# Side-chain substitutions in a minibinder against glutathione peroxidase

The target was a glutathione peroxidase from Pleistophoridae, possibly a single domain of the protein.

Target sequence: MARKVSDEFYALSAKDMNGNDYKFEKLRDNVVLIINSATKCGFATTTFENLVALAERYHDKNLKILLFPCSQFRNQELEDSEKVRKNIERYSKEFIVFEKVDVKGENAHPVFKFLIKHLKGTITDNVKWNFTKFLIDQNGIPTKRYGPMEPVNVDDPLIEDLLADN

Its binding site consisted mostly of loops. The starting design was an 82-residue helical minibinder.

Starting sequence: SEEEEIRKVAKFLFLSSKDILKEEGVTNVSLELFIEILKEYWKEEGKGETFLEFLKRLAKEFDEEIVEKLANFVVRKVRERQ

Predicted starting complex, target first:
């Protein structure tokens, strides 16, 4: 089952801000953090600052931070994709930013359908708000979901364990 | 402390409500006033839990419906005070 889940993850792709396909095969051997984001959300500044701290702490390690802009939760993302990209890049150029996507419902992007399928939420498995975070280990196995109010701390025991070896 | 934990969770709930509060013209709500209104909400929606347990449940179950109900309650209570 783990190999099947791993193969499914690395078979995914998503369009980046330039409209190019980003193949998840490129994520092999990296710990991956996937977040649905929204520029106008009240959580935006705090979460982006938390993600900056992670990127800085693990700069020379195999950590990739993937941001998927989404308007589904009170239309809190900007319409202009260039403004979204610029806002995120002010925080860090190490973040990989994708085209705006749906994260819930029948038209949810395949990445989020995969995450929902393999990482159970509290009460429901749906993405519930902006800034839900999904952690995937170096083998492409979804490992933990963090809710909108849960920071991914730089000293998170799971993150440290995954990045301490290898 | 329990007070610090309450403020931390309440601040997150407050930040989640800001766009609705702004849309309704409710822009001068301090965190302290927001917490007082949360206590009123707890008295109406609590399930025999402490105030901190109530806030943690809202945060754990957090979704669009919860933030909309909470923000609308805050708007109503602020307007009643005016």
């Amino acid at each position: 089952m783990a190999r099947k889940v791993s193969d499914e993850f690395y078979a995914l792709s998503a369009k980046d801000m330039n409209g190019n396909d980003y193949k998840f095969e490129k994520l092999r051997d990296n710990v991956v953090l996937i977040i649905n984001s929204a520029t106008k959300c009240g959580f935006a500044t705090t979460t982006f600052e938390n993600l900056v701290a992670l990127a800085e702490r693990y700069h020379d390690k195999n950590l990739k931070i993937l941001l998927f802009p989404c308007s589904q939760f009170r239309n809190q993302e900007l319409e202009d994709s260039e403004k979204v990209r610029k806002n995120i890049e002010r925080y860090s150029k190490e973040f990989i930013v994708f085209e705006k996507v749906d994260v819930k419902g029948e038209n949810a992007h395949p990445v989020f359908k995969f995450l929902i399928k393999h990482l159970k939420g509290t009460i429901t498995d749906n993405v519930k708000w902006n800034f839900t975070k999904f952690l995937i280990d170096q083998n492409g196995i979804p490992t933990k979901r963090y809710g909108p109010m849960e920071p991914v701390n730089v000293d998170d025991p799971l993150i440290e364990d995954l990045l301490a070896d290898n | 402390s329990e007070e610090e934990e309450i403020r931390k969770v309440a601040k997150f709930l407050f930040l989640s409500s800001k766009d609705i509060l702004k849309e309704e013209g409710v822009t001068n709500v301090s965190l302290e006033l927001f917490i007082e209104i949360l206590k009123e909400y707890w008295k109406e929606e609590g399930k025999g839990e402490t105030f901190l347990e109530f806030l943690k449940r809202l945060a754990k179950e957090f979704d669009e419906e919860i933030v909309e109900k909470l923000a609308n309650f805050v708007v109503r209570k602020v307007r009643e005070r005016q």

The target offered nonpolar side chains at Phe43, Ile123, Trp129, Pro148 and Met149, and positive charge at Arg74 and Lys128. The binder met this surface with its first, third and fourth helices and the loop joining the latter two. All structures and binding effects described here were computed, not measured. Each variant was compared with the parent sequence, meaning the best design up to that point.

## 1. Binder positions 16 and 60

Valine in place of Ser16, together with histidine in place of Lys60, underperformed in silico. In the parent sequence, Ser16 in the first helix lay against the target's Phe43, and Lys60 in the third against its Thr122. The variant could not be placed reliably on the target, and neither substitution could be blamed individually.

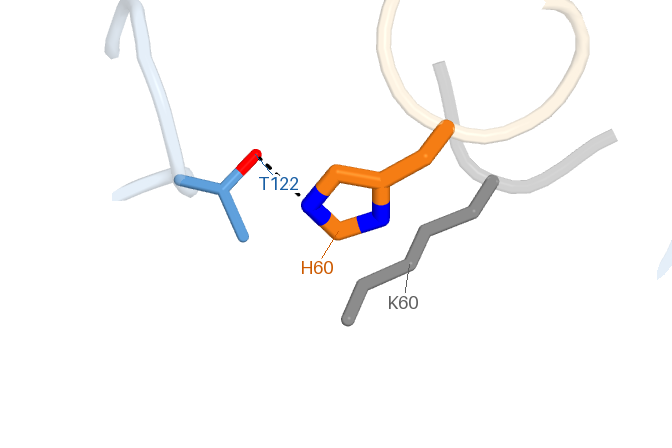
Histidine in place of Lys60 near the target's Thr122, with the old side chain gray, the new one orange and target residues blue. Throughout, dashed lines are the polar contacts of just the one model drawn; the text goes by what most predictions agree on, which may be fewer bonds.

## 2. Binder positions 13 and 16

Isoleucine in place of Leu13 and valine in place of Ser16 were jointly predicted to weaken binding. Leu13 had made no consistent target contact, and the variant's binding geometry was uncertain. Both new residues branch at the β-carbon, which helices tolerate poorly. Recurring here, valine at 16 was a suspect, but it was never tested alone.

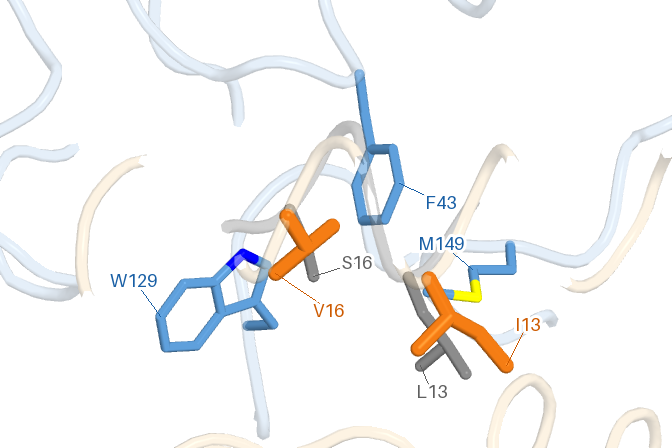
Isoleucine in place of Leu13 and valine in place of Ser16, with the target's Phe43, Trp129 and Met149.

## 3. Binder position 16

With asparagine in place of Ser16, the variant outperformed the parent sequence by a wide margin in silico. Whereas serine had touched the target's Phe43, asparagine rested against its Trp129 and formed a hydrogen bond to it. The longer polar side chain probably reached a partner that serine could not. The binder's Lys8 also gained contact with the target's Met149, while its Glu64 lost a salt bridge to the target's Lys104. This variant became the parent sequence.

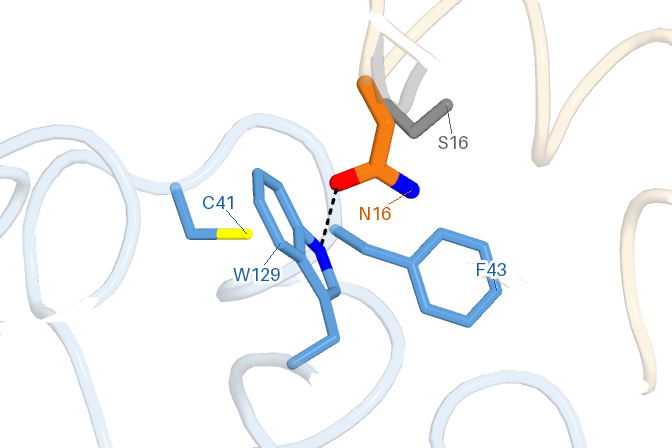
Asparagine in place of Ser16, with the target's Cys41, Phe43 and Trp129.

## 4. Binder position 9

Glutamine in place of Val9 was predicted to be very harmful. Valine, in the first helix, had been in contact with the target's Met149, and no dependable complex emerged without it. A longer, polar side chain may have been a poor neighbor for methionine.

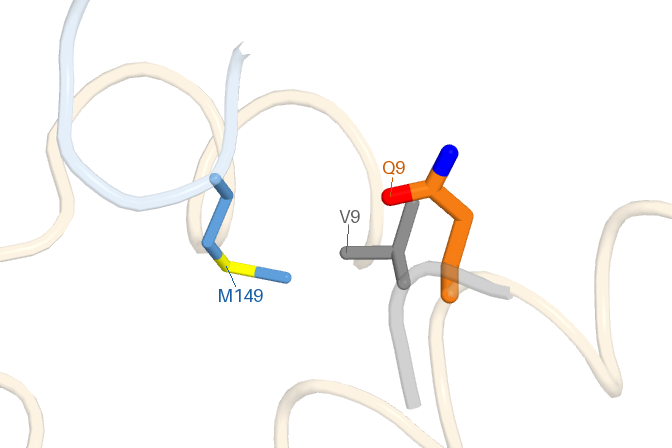
Glutamine in place of Val9, near the target's Met149.

## 5. Binder position 12

Leucine in place of Phe12 was predicted to weaken binding. The ring had spanned the target's Phe43, Pro148 and Met149; leucine no longer reached Pro148. The binder's Asn16 moved from Trp129 toward Gly42 and Phe43, its Leu13 replaced Lys8 against Met149, and its Leu15 lost Phe43. The smaller side chain apparently let the first helix settle less favorably.

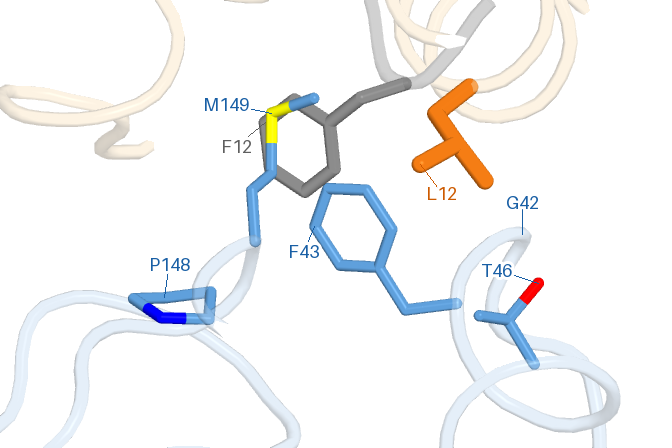
Leucine in place of Phe12, with the target's Gly42, Phe43, Thr46, Pro148 and Met149.

## 6. Binder positions 60 and 61

A variant carrying asparagine in place of Lys60 and arginine in place of Glu61 underperformed badly in silico. The original residues, at the end of the third helix, had touched the target's Thr122 and Ile123, respectively. No trustworthy arrangement was found for the variant, so the charge reversal at 61 was only one possible cause.

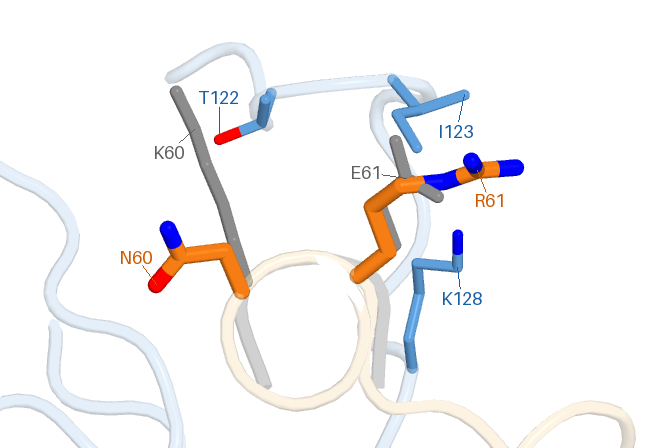
Asparagine in place of Lys60 and arginine in place of Glu61, with the target's Thr122, Ile123 and Lys128.

## 7. Binder position 61

Leucine in place of Glu61 was predicted to weaken binding greatly. Leucine kept the contact with the target's Ile123 and added Thr122, but in the first helix Lys8, Leu15 and Asn16 lost their packing against the target's Met149, Phe43 and Trp129, respectively. The local nonpolar gain seemed to have come at the expense of the wider fit.

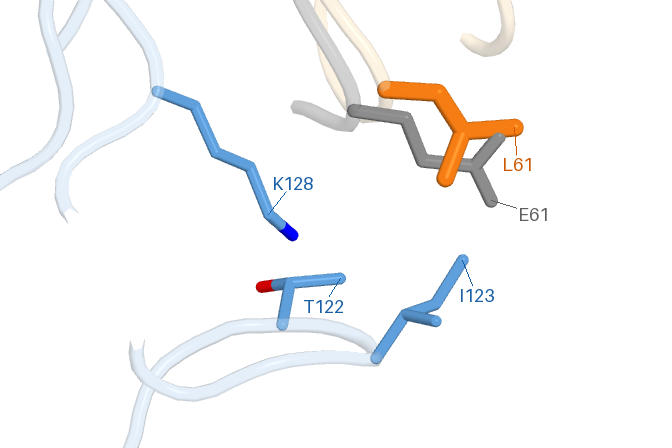
Leucine in place of Glu61, with the target's Thr122, Ile123 and Lys128.

## 8. Binder positions 62 and 68

Combining tyrosine in place of Phe62 with aspartate in place of Glu68 was predicted to be highly harmful. Phe62, in the loop, had leaned on the target's Trp129, and Glu68, in the fourth helix, had formed a salt bridge with its Arg74. The variant had no well-defined position on the target. Either the added hydroxyl or the shortened acid could have been responsible.

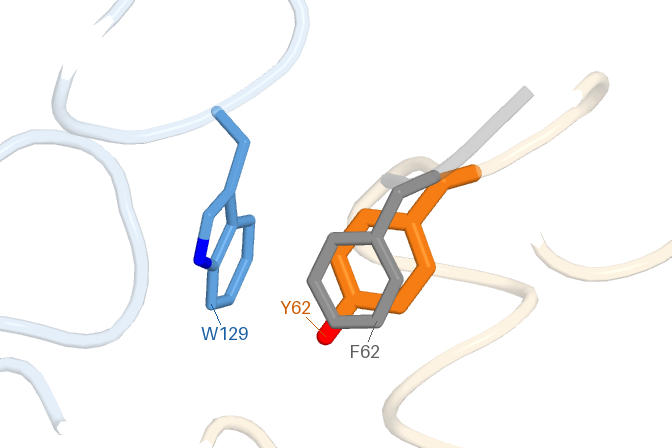
Tyrosine in place of Phe62, near the target's Trp129.

## 9. Binder position 9

Proline in place of Val9 was predicted to strengthen binding, and was carried forward. Like valine, proline touched the target's Met149, although the binder's Lys8 ceased to do so. Both residues are compact and nonpolar, unlike the glutamine tried earlier. The contacts did not explain the gain, and proline usually destabilizes a helix.

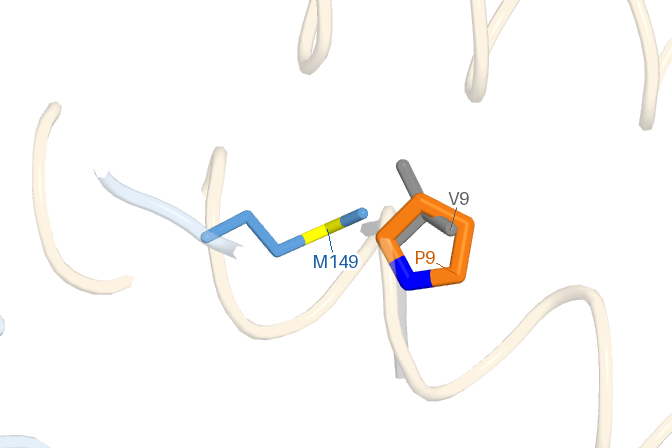
Proline in place of Val9, near the target's Met149.

## 10. Binder positions 59 and 61

Leucine in place of Ala59, paired with valine in place of Glu61, underperformed severely in silico. Leucine, in the third helix, added the target's Phe43 to alanine's contact with Met149, whereas valine left Ile123 and only grazed Thr122. Meanwhile the binder's Pro9, Phe12 and Leu15 parted from the target's Met149, Pro148 and Gly42, respectively. Extra bulk at 59 may have displaced the first helix, but the two substitutions could not be separated.

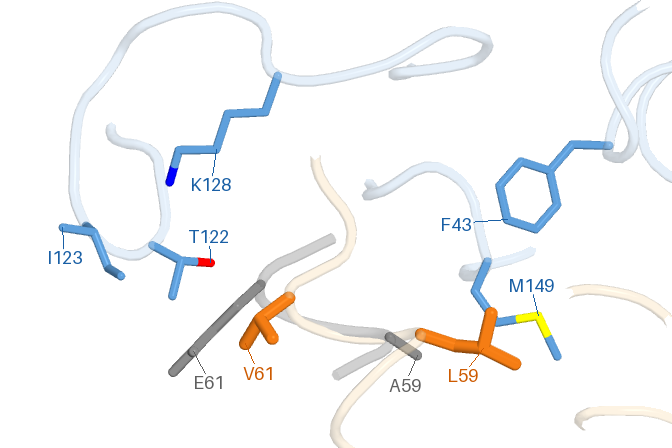
Leucine in place of Ala59 and valine in place of Glu61, with the target's Phe43, Thr122, Ile123, Lys128 and Met149.

## 11. Binder positions 15 and 63

Valine in place of Leu15 and glutamate in place of Asp63 were together predicted to weaken binding sharply. Leu15, in the first helix, had covered the target's Gly42 and Phe43, while Asp63, in the loop, had only brushed its Lys128 and Trp129. The variant yielded no credible complex. Leu15's closer involvement made its shortening the likelier cause.

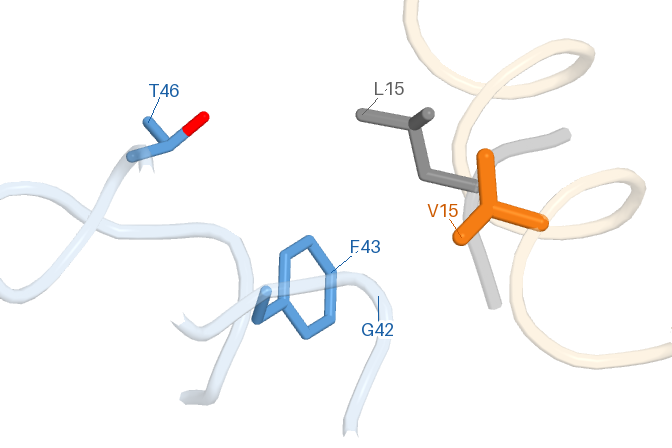
Valine in place of Leu15, with the target's Gly42, Phe43 and Thr46.

## 12. Binder position 12

Tryptophan in place of Phe12 was predicted to be severely harmful, and the variant could not be positioned with confidence. The larger ring system may not have fitted among the target's Phe43, Pro148 and Met149. Taken with the leucine result, this suggested a space closely matched to phenylalanine.

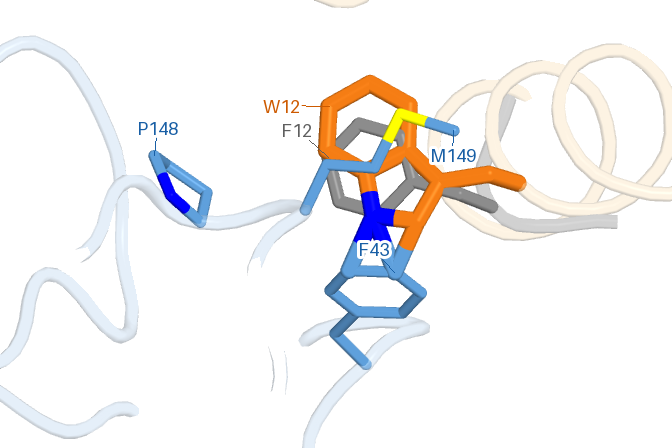
Tryptophan in place of Phe12, with the target's Phe43, Pro148 and Met149.

## 13. Binder position 61

Arginine in place of Glu61, this time alone, underperformed in silico. Arginine still touched the target's Ile123, but the binder's Pro9 lost its contact with Met149. Every replacement at 61 had removed a negative charge, which might have been useful near the target's Lys128, although no salt bridge between them was seen.

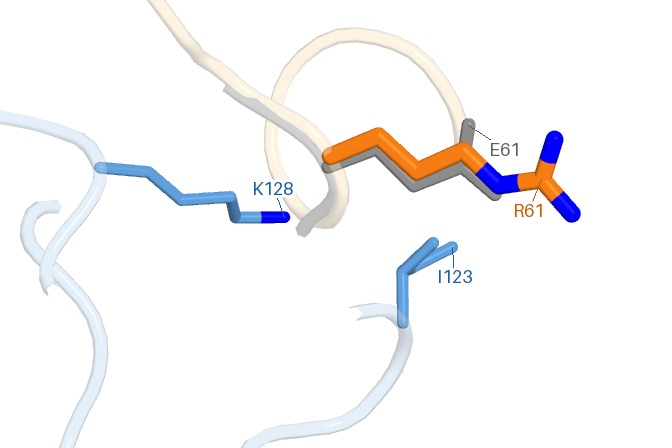
Arginine in place of Glu61, with the target's Ile123 and Lys128.

## 14. Binder position 15

On its own, valine in place of Leu15 was predicted to weaken binding greatly. It touched the target's Gly42 and Phe43 just as leucine had, so the contacts did not account for the loss. Valine's shorter reach or poorer helix propensity might have mattered. The substitution could by itself have explained the outcome of variant 11.

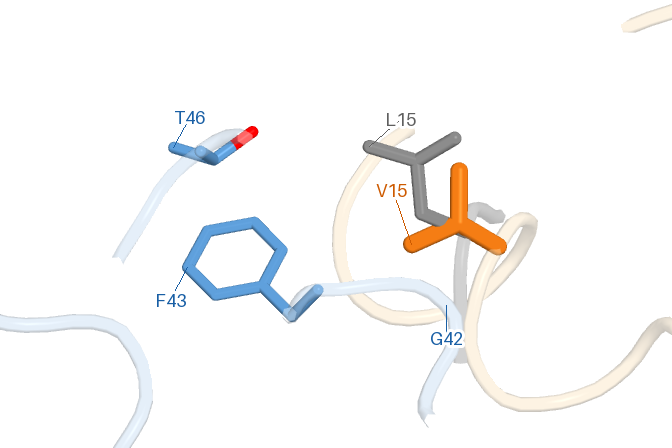
Valine in place of Leu15, with the target's Gly42, Phe43 and Thr46.

## 15. Binder positions 12 and 67

With valine in place of Phe12 and isoleucine in place of Val67, the variant underperformed heavily in silico. Val67, in the fourth helix, had rested on the target's Trp129, and the new contacts could not be modelled reliably. Removing the ring from the target's Phe43, Pro148 and Met149 was a plausible cause, given the earlier results at 12, but a contribution from isoleucine could not be excluded.

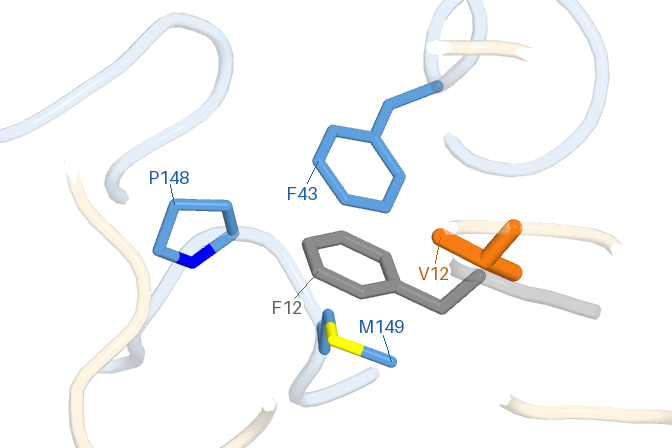
Valine in place of Phe12, with the target's Phe43, Pro148 and Met149.

## 16. Binder positions 11 and 60

Glutamate in place of both Lys11 and Lys60 was predicted to be helpful, and the pair was retained. Position 11, in the first helix, had no stable target contact before or after, and position 60 remained against the target's Thr122. With these contacts unchanged, a more negative binder may simply have suited a site bearing Arg74 and Lys128. Neither substitution could be credited alone.

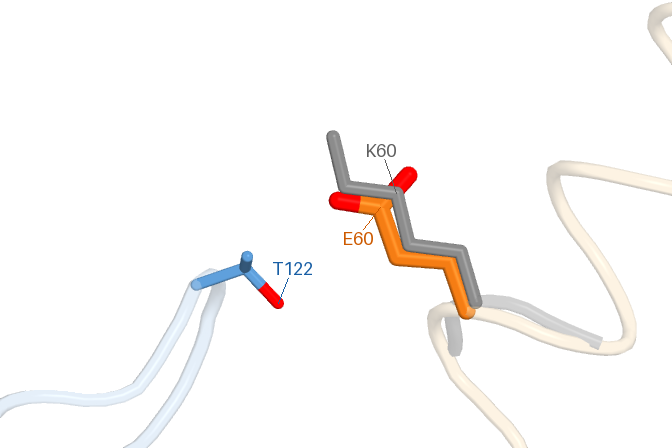
Glutamate in place of Lys60, near the target's Thr122.

## The final design and the target's preferences

Variant 16 was the best design overall, differing from the start by Pro9, Glu11, Asn16 and Glu60. It far outperformed the starting design in silico, and its interface was predicted with confidence.

Final sequence: SEEEEIRKPAEFLFLNSKDILKEEGVTNVSLELFIEILKEYWKEEGKGETFLEFLKRLAEEFDEEIVEKLANFVVRKVRERQ

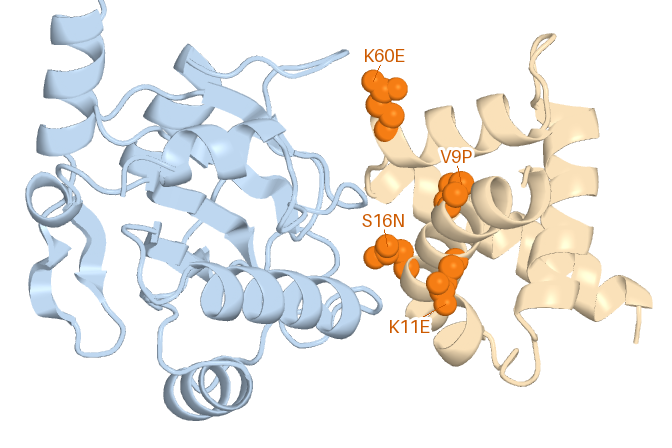
The final complex, with the target pale blue, the binder pale orange and the side chains that differ from the start as orange spheres.

The predictions favored a closely fitted nonpolar face on the binder's first helix: a compact residue, preferably proline, at 9 against the target's Met149; phenylalanine at 12 across Phe43, Pro148 and Met149; and leucine at 15 on Phe43. At 16 they favored asparagine, whose hydrogen bond to the target's Trp129 accompanied the largest gain.

The binder's Phe62, Glu64 and Val67 also contacted Trp129, and its Ala59 lay against Met149. Its Asp19, Glu23 and Glu68 formed salt bridges with the target's Arg74, with Ile20 and Glu64 alongside, and Asp19 also hydrogen-bonded to Gln76. None of these positions was varied alone, so their requirements remained uncertain. Glutamate was preferred at 61, against the target's Ile123, and at 11 and 60 as a pair.

The predictions argued against glutamine at 9, smaller or larger side chains at 12, valine at 15, and leucine or arginine at 61. Added nonpolar contact at the end of the third helix was disfavored where it coincided with a looser fit of the first.